# Nanobody design against a HicB family protein

The starting design is a 122-residue nanobody (VHH) that sits across the strands and an adjoining helix of its target, a predicted nuclease of the RNase H fold, HicB family, from Paracoccaceae. All structures and outcomes here are computed predictions, and none comes from an assay.

Target sequence, possibly a single domain: MSVGKEMRCYTAIVHKDEGSALGLTFLDLPGCFAAADGWADVQRAAVEALDLWFEDAEDVEPEALDVIRARPEVQAQIAAGATSVTVPWRRR

Starting nanobody: QVQLVESGGGLVQAGASLRLSCAASGSSVNSKGSIMGWYRQAPGKQRELVAAIMGSGRVLNYADSVKGRFTISRDRAKNMVYLQMNSLKPEDTAVYYCNFRDFGSSPVENSWGQGTQVTVSS

Here is the predicted structure of the unmutated complex.
Amino acid sequence: MSVGKEMRCYTAIVHKDEGSALGLTFLDLPGCFAAADGWADVQRAAVEALDLWFEDAEDVEPEALDVIRARPEVQAQIAAGATSVTVPWRRR
Amino acid sequence: QVQLVESGGGLVQAGASLRLSCAASGSSVNSKGSIMGWYRQAPGKQRELVAAIMGSGRVLNYADSVKGRFTISRDRAKNMVYLQMNSLKPEDTAVYYCNFRDFGSSPVENSWGQGTQVTVSS
């Protein structure tokens, strides 16, 4: 029996306002947010947010990207200029 | 380190309003890479999101259960974050916690207040 730390991929929506950091919202993890100064920092900030989230939270299986992208609220945010990112993560 | 102090909780009847305040102090309170939020925890339940706001003033989300009733806002000059709670329901009864995160450092700074009790009677 393996006691594995499986890689999972969570999807975050990314917003950028003028004069602001990038804001990340994890679509399967209500209340899990990150911010990054630029795109080069997005993956690091996202992983740190996931590490914090899963210190106290039950495991949540991520939804497939195509299911997430079909959600009306996600489509509306992308139409308004947001983008999505996929964040590989495993429990530390 | 950021210190957070919540206030404004109390006992109210259903349909009433309350305004929670979170006073934040510390060297990084208004950084671009900061996020503040309100979370709540009812007895026997997991802590859940209520609302979150970026250092820029952008609201990131509200819990579905509070949309249209609660409003998060901030006063950057006073380093205050507020939660206006209208049309309160008994299911809003919980301890409300202010949270601060700063992603400008590694590891991320993550600070919680002590909480303020909100009780909504029917």

Numbering is sequential along each chain, with no antibody scheme applied. The binder's I35, L49, A52, L60, N61 and F103 gather around target F33. CDR2 also reaches target H15, D17 and S20, while CDR3 lies against the helix bearing target E48 and L52. Each trial is compared with the template, the best design up to that point.

## Trial 1: positions 56 and 60

Swapping S to D at position 56 and L to Y at position 60 is predicted to destabilize the complex greatly. In the template, these CDR2 residues hydrogen-bond to target S20 and touch target F33, respectively. The variant has no reliable pose, so charge repulsion near target D17 and crowding by tyrosine are only possibilities.

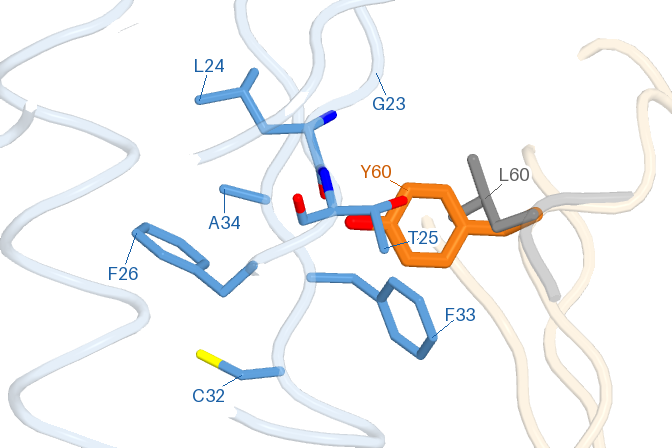
L to Y at position 60, overlaid on the earlier pose near target T25 and F33, with the old side chain gray, the new one orange and target residues blue. These views use one predicted model apiece and draw its polar contacts as dashes; the text goes by what most predictions agree on, which may be fewer bonds.

## Trial 2: positions 35, 54 and 56

With I to L at position 35, M to L at position 54 and S to Q at position 56, the design scores far below the template. Binder L35 loses target A34 and A35, L54 loses target A21, and Q56 touches target S20 without a hydrogen bond. New backbone hydrogen bonds elsewhere apparently cannot offset the poorer fit.

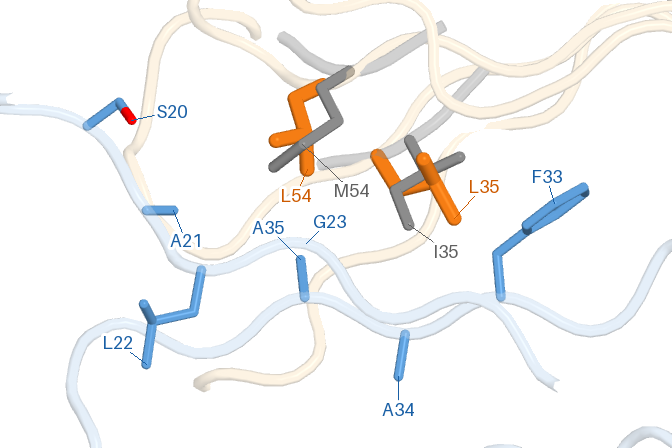
M to L at position 54 and I to L at position 35, with target A21, G23 and F33 to A35.

## Trial 3: position 54

On its own, M to Y at position 54 is expected to reduce affinity sharply. The flexible methionine lies over target A21 and G23. No dependable pose emerges with tyrosine, whose rigid ring may not fit against this strand.

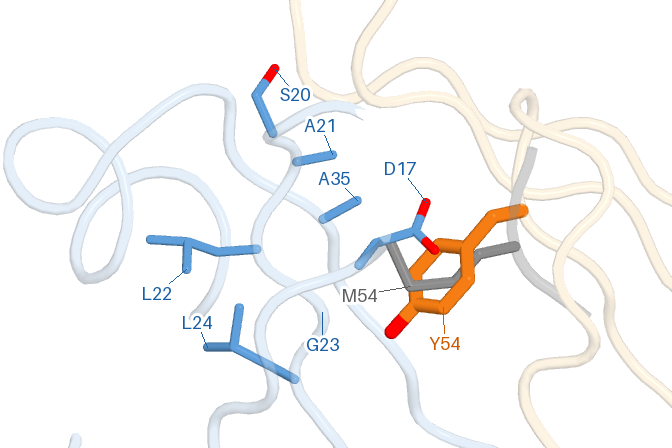
M to Y at position 54, near target A21, L22 and G23.

## Trial 4: position 101

The swap of R to M at position 101 is predicted to stabilize the complex, and this variant becomes the template. Both CDR3 side chains only graze target F33 and L52, though binder L60 now reaches target T25. Removing a charge beside a hydrophobic patch may matter more than any direct contact.

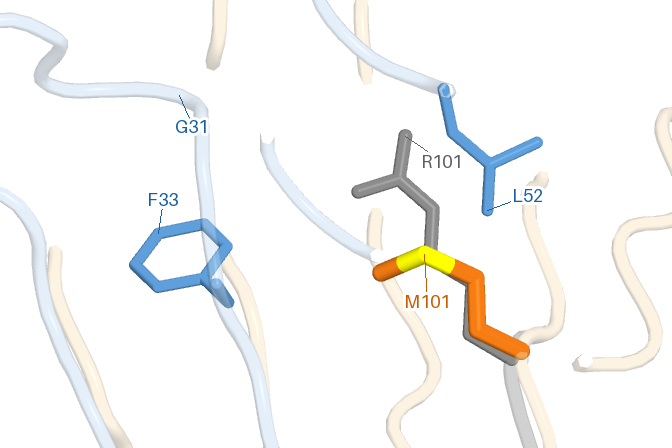
R to M at position 101, with target G31, F33 and L52.

## Trial 5: positions 58, 108 and 110

Together, R to Y at position 58, V to N at position 108 and N to F at position 110 score below the template. Binder Y58 stays against target H15 and D17 but lacks arginine's hydrogen bond and salt bridge. In CDR3, N108 hydrogen-bonds to target E48 and leaves target L52, which F110 still touches, while F103 loses target A45. Any of these could contribute.

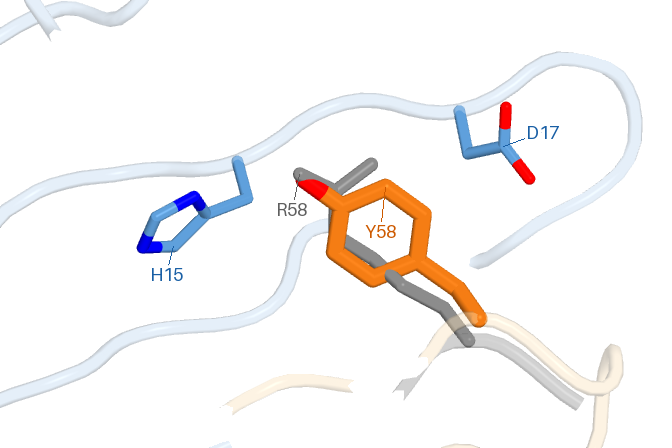
R to Y at position 58, beside target H15 and D17.

## Trial 6: positions 58 and 106

Pairing R to Y at position 58 with S to P at position 106 is expected to enhance affinity, and both swaps enter the template. Tyrosine again gives up the salt bridge to target D17, so that bridge appears dispensable. Binder P106 rests on target R44, where serine made no stable contact, and may also stiffen CDR3. The previous trial's loss probably involved its CDR3 swaps.

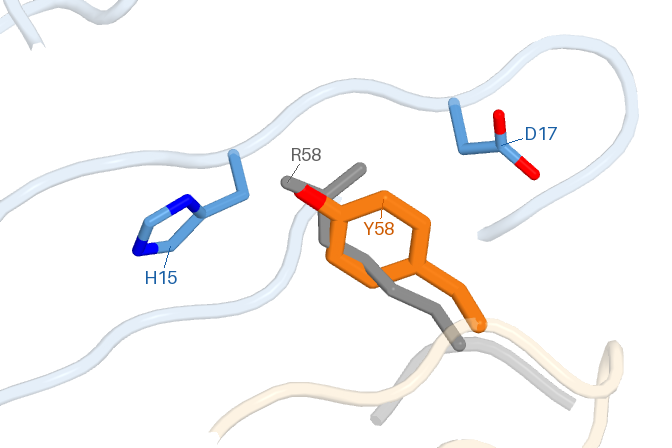
R to Y at position 58, with target H15 and D17.

## Trial 7: positions 52, 56 and 58

A large destabilization is predicted for A to L at position 52, S to R at position 56 and Y to Q at position 58. Binder R56 and Q58 make backbone hydrogen bonds with target D17 but leave target S20 and H15. Framework Y39 also loses target G31. The bulkier binder L52 still touches target F33 and may be pushing the surfaces out of register.

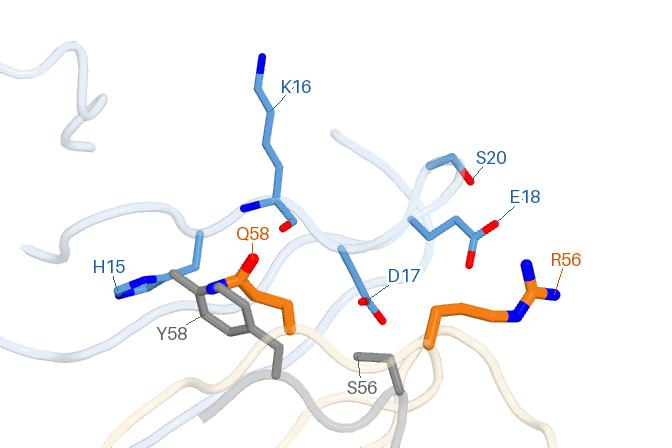
Y to Q at position 58 and S to R at position 56, with target H15 to E18 and S20.

## Trial 8: position 33

The single swap G to W at position 33 scores far below the template. Glycine only skims the target here, whereas tryptophan leans on target D37 and hydrogen-bonds to it. Binder S56 loses target S20 and Q46 loses target E58, suggesting that the large CDR1 ring shifts the nanobody.

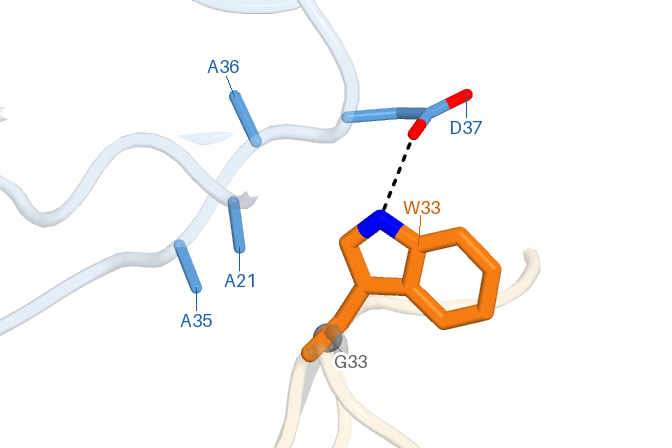
G to W at position 33, near target A35, A36 and D37.

## Trial 9: position 35

Changing I to L at position 35 alone is expected to reduce affinity. Leucine touches the same target residues, F33, A34 and A35, while contacts elsewhere are both gained and lost. These give no clear explanation, though isoleucine's branching near the backbone may fit better.

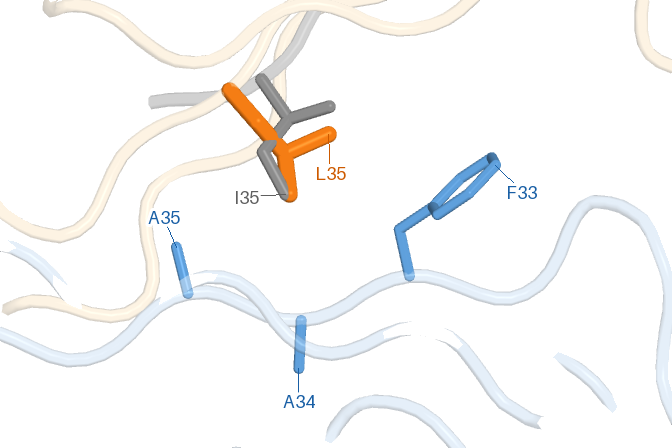
I to L at position 35, against target F33, A34 and A35.

## Trial 10: positions 32, 33 and 55

The combination of K to P at position 32, G to L at position 33 and G to S at position 55 is predicted to stabilize the complex. All three carry forward. Binder L33 covers target A35, A36 and D37, and Y58 gains a hydrogen bond to target H15. P32 only brushes the target and S55 makes no lasting contact. Leucine is a plausible contributor, but the other two could help by shaping their loops.

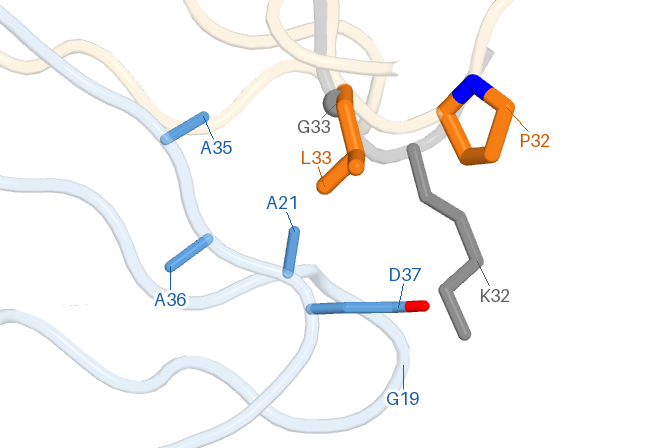
G to L at position 33 and K to P at position 32, with target A21 and A35 to D37.

## Trial 11: positions 52, 103 and 108

With A to I at position 52, F to S at position 103 and V to I at position 108, affinity is expected to fall steeply. Binder F103 spans target A34, A35, A45 and A49, whereas serine reaches only A35, hydrogen-bonding to its backbone. I108 leaves target L52, and although I52 touches target F33, binder L60 and N61 no longer do. The hydrophobic center seems to loosen.

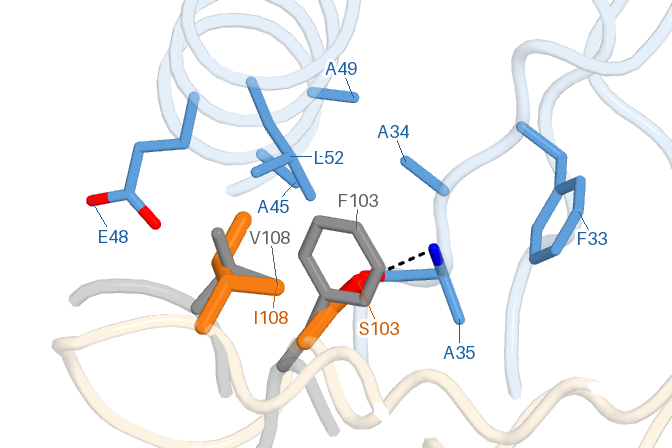
F to S at position 103 and V to I at position 108, with target A34, A35, A45, E48, A49 and L52.

## Trial 12: positions 33, 35 and 106

A variant carrying L to T at position 33, I to F at position 35 and P to A at position 106 scores below the template. Binder F35 keeps isoleucine's partners, but T33 loses target A35 and A106 loses target R44. The two shorter side chains cover less surface, which may explain the decline.

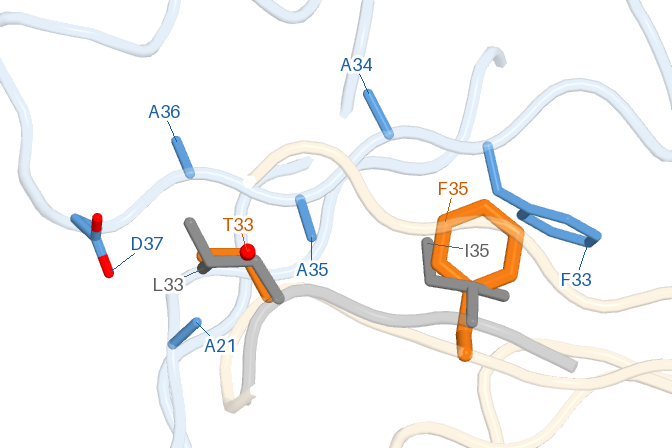
L to T at position 33 and I to F at position 35, along target F33 to D37.

## Trial 13: positions 52, 54 and 110

Swapping A to D at position 52, M to I at position 54 and N to M at position 110 is predicted to destabilize the complex severely. The original residues touch target F33, A21 and G23, and L52, respectively. The variant cannot be placed reliably, but a carboxylate buried against target F33 would likely be costly.

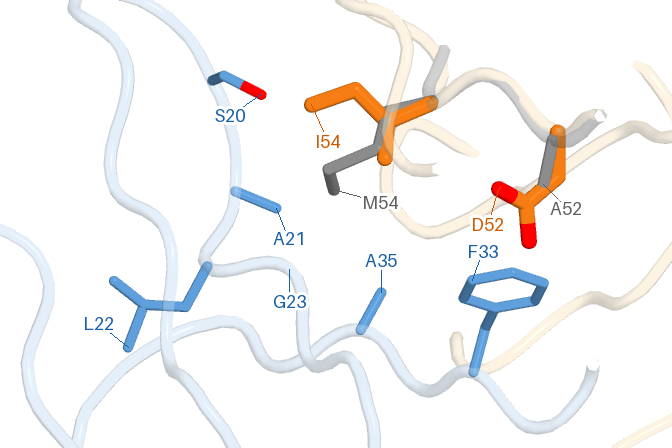
M to I at position 54 and A to D at position 52, overlaid on the earlier pose near target A21, G23 and F33.

## Trial 14: positions 60 and 103

The pair L to P at position 60 and F to L at position 103 scores far below the template. Binder L60 covers target G23, T25 and F33, and F103 bridges strand and helix. Proline might distort the binder's backbone and leucine might leave a gap, though there is no trustworthy pose to check.

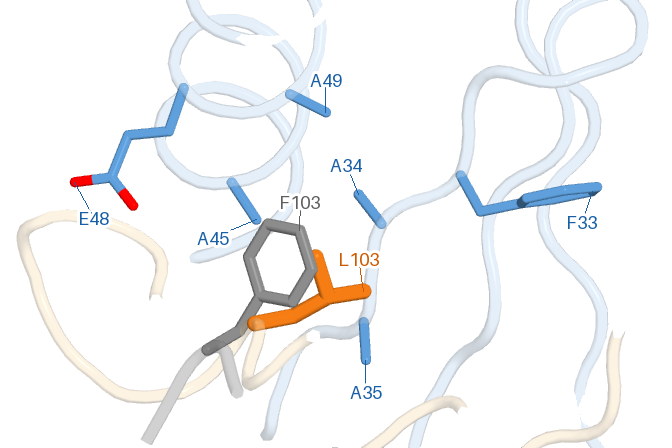
F to L at position 103, overlaid on the earlier pose near target A34, A35, A45 and A49.

## Trial 15: positions 56 and 106

With S to G at position 56 and P to M at position 106, the design scores about level with the template, which is kept. Contacts with target S20 and R44 disappear, while binder G56 and G57 form backbone hydrogen bonds with target D17. These may compensate, so neither lost contact looks essential.

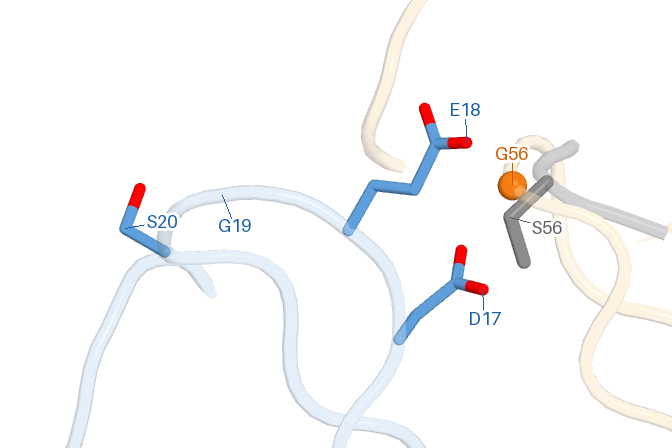
S to G at position 56, beside target D17 to S20.

## Trial 16: positions 33, 58 and 110

Reduced affinity is expected from L to K at position 33, Y to D at position 58 and N to H at position 110. Binder K33 forms a salt bridge with target D37 but approaches the positive target R44. D58 leaves target H15 and sits near the negative target D17, while H110 keeps target L52. Repulsion and lost packing may outweigh the new bridge.

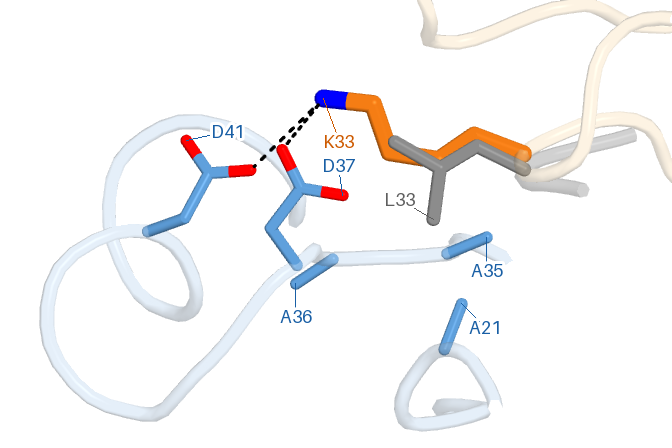
L to K at position 33, near target A36, D37 and D41.

## Trial 17: positions 61, 106 and 107

Introducing N to H at position 61, P to L at position 106 and P to V at position 107 is predicted to destabilize the complex. Binder H61 still touches target F33, but L106 leaves target R44 and V107 makes no consistent contact. Binder F103 also loses target A45, perhaps because removing both prolines loosens CDR3.

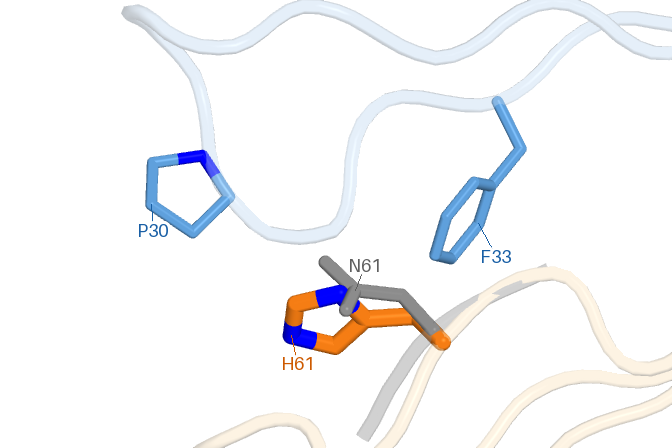
N to H at position 61, with target P30 and F33.

## Trial 18: positions 52, 54 and 103

The design with A to T at position 52, M to T at position 54 and F to L at position 103 scores far below the template. It adds bulk beside target F33 and shrinks the side chains over target G23 and A45. With no credible pose, the cause remains open.

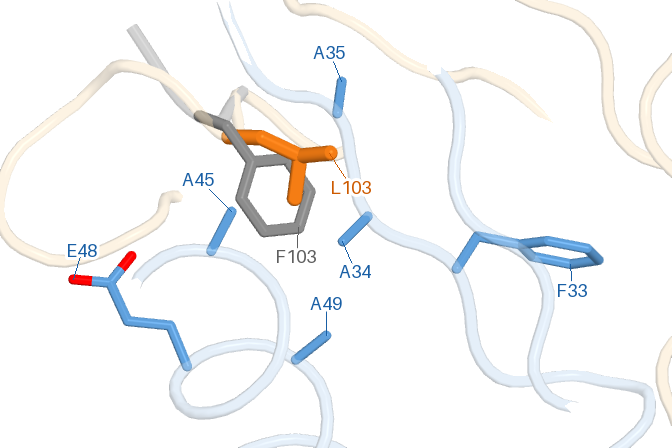
F to L at position 103, overlaid on the earlier pose beside target F33 to A35, A45 and A49.

## The final design

The best design comes from trial 10. It carries P32, L33, S55, Y58, M101 and P106, scores far above the start and has a confidently predicted interface.

Final nanobody: QVQLVESGGGLVQAGASLRLSCAASGSSVNSPLSIMGWYRQAPGKQRELVAAIMSSGYVLNYADSVKGRFTISRDRAKNMVYLQMNSLKPEDTAVYYCNFMDFGSPPVENSWGQGTQVTVSS

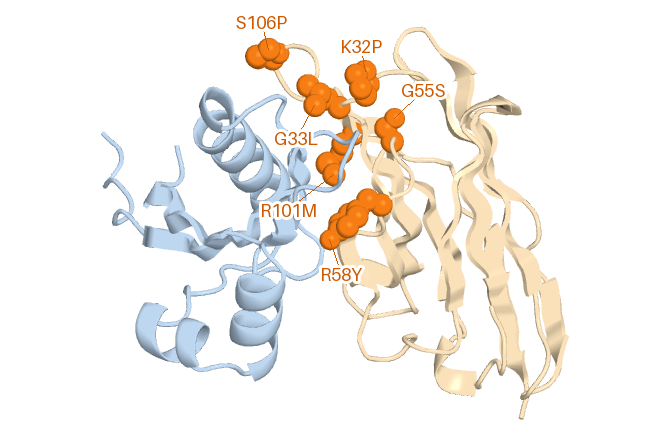
The final complex, with the target pale blue, the binder pale orange and side chains that differ from the start as orange spheres.

## What this target wants

The predictions favor a close, mostly nonpolar fit around target F33 and its neighboring alanines. On the binder, that means branched I35, small A52, flexible M54, aliphatic L60, uncharged M101 and aromatic F103. Single swaps support the choices at 35, 54 and 101, while the others rest on combined swaps. Framework Y39 and L49 complete the patch at target G31.

At the edges, the predictions favor a medium-sized hydrophobic residue at binder position 33, a small one at 56, tyrosine at 58 against target H15, and V108 against target L52. Proline suits position 106, though it appears replaceable.

They disfavor tryptophan at binder position 33 and tyrosine at 54. More tentatively, they argue against enlarging position 52, shrinking 103, or placing acidic residues near target D17. An extra hydrogen bond or salt bridge is a poor guide when it comes at the expense of packing.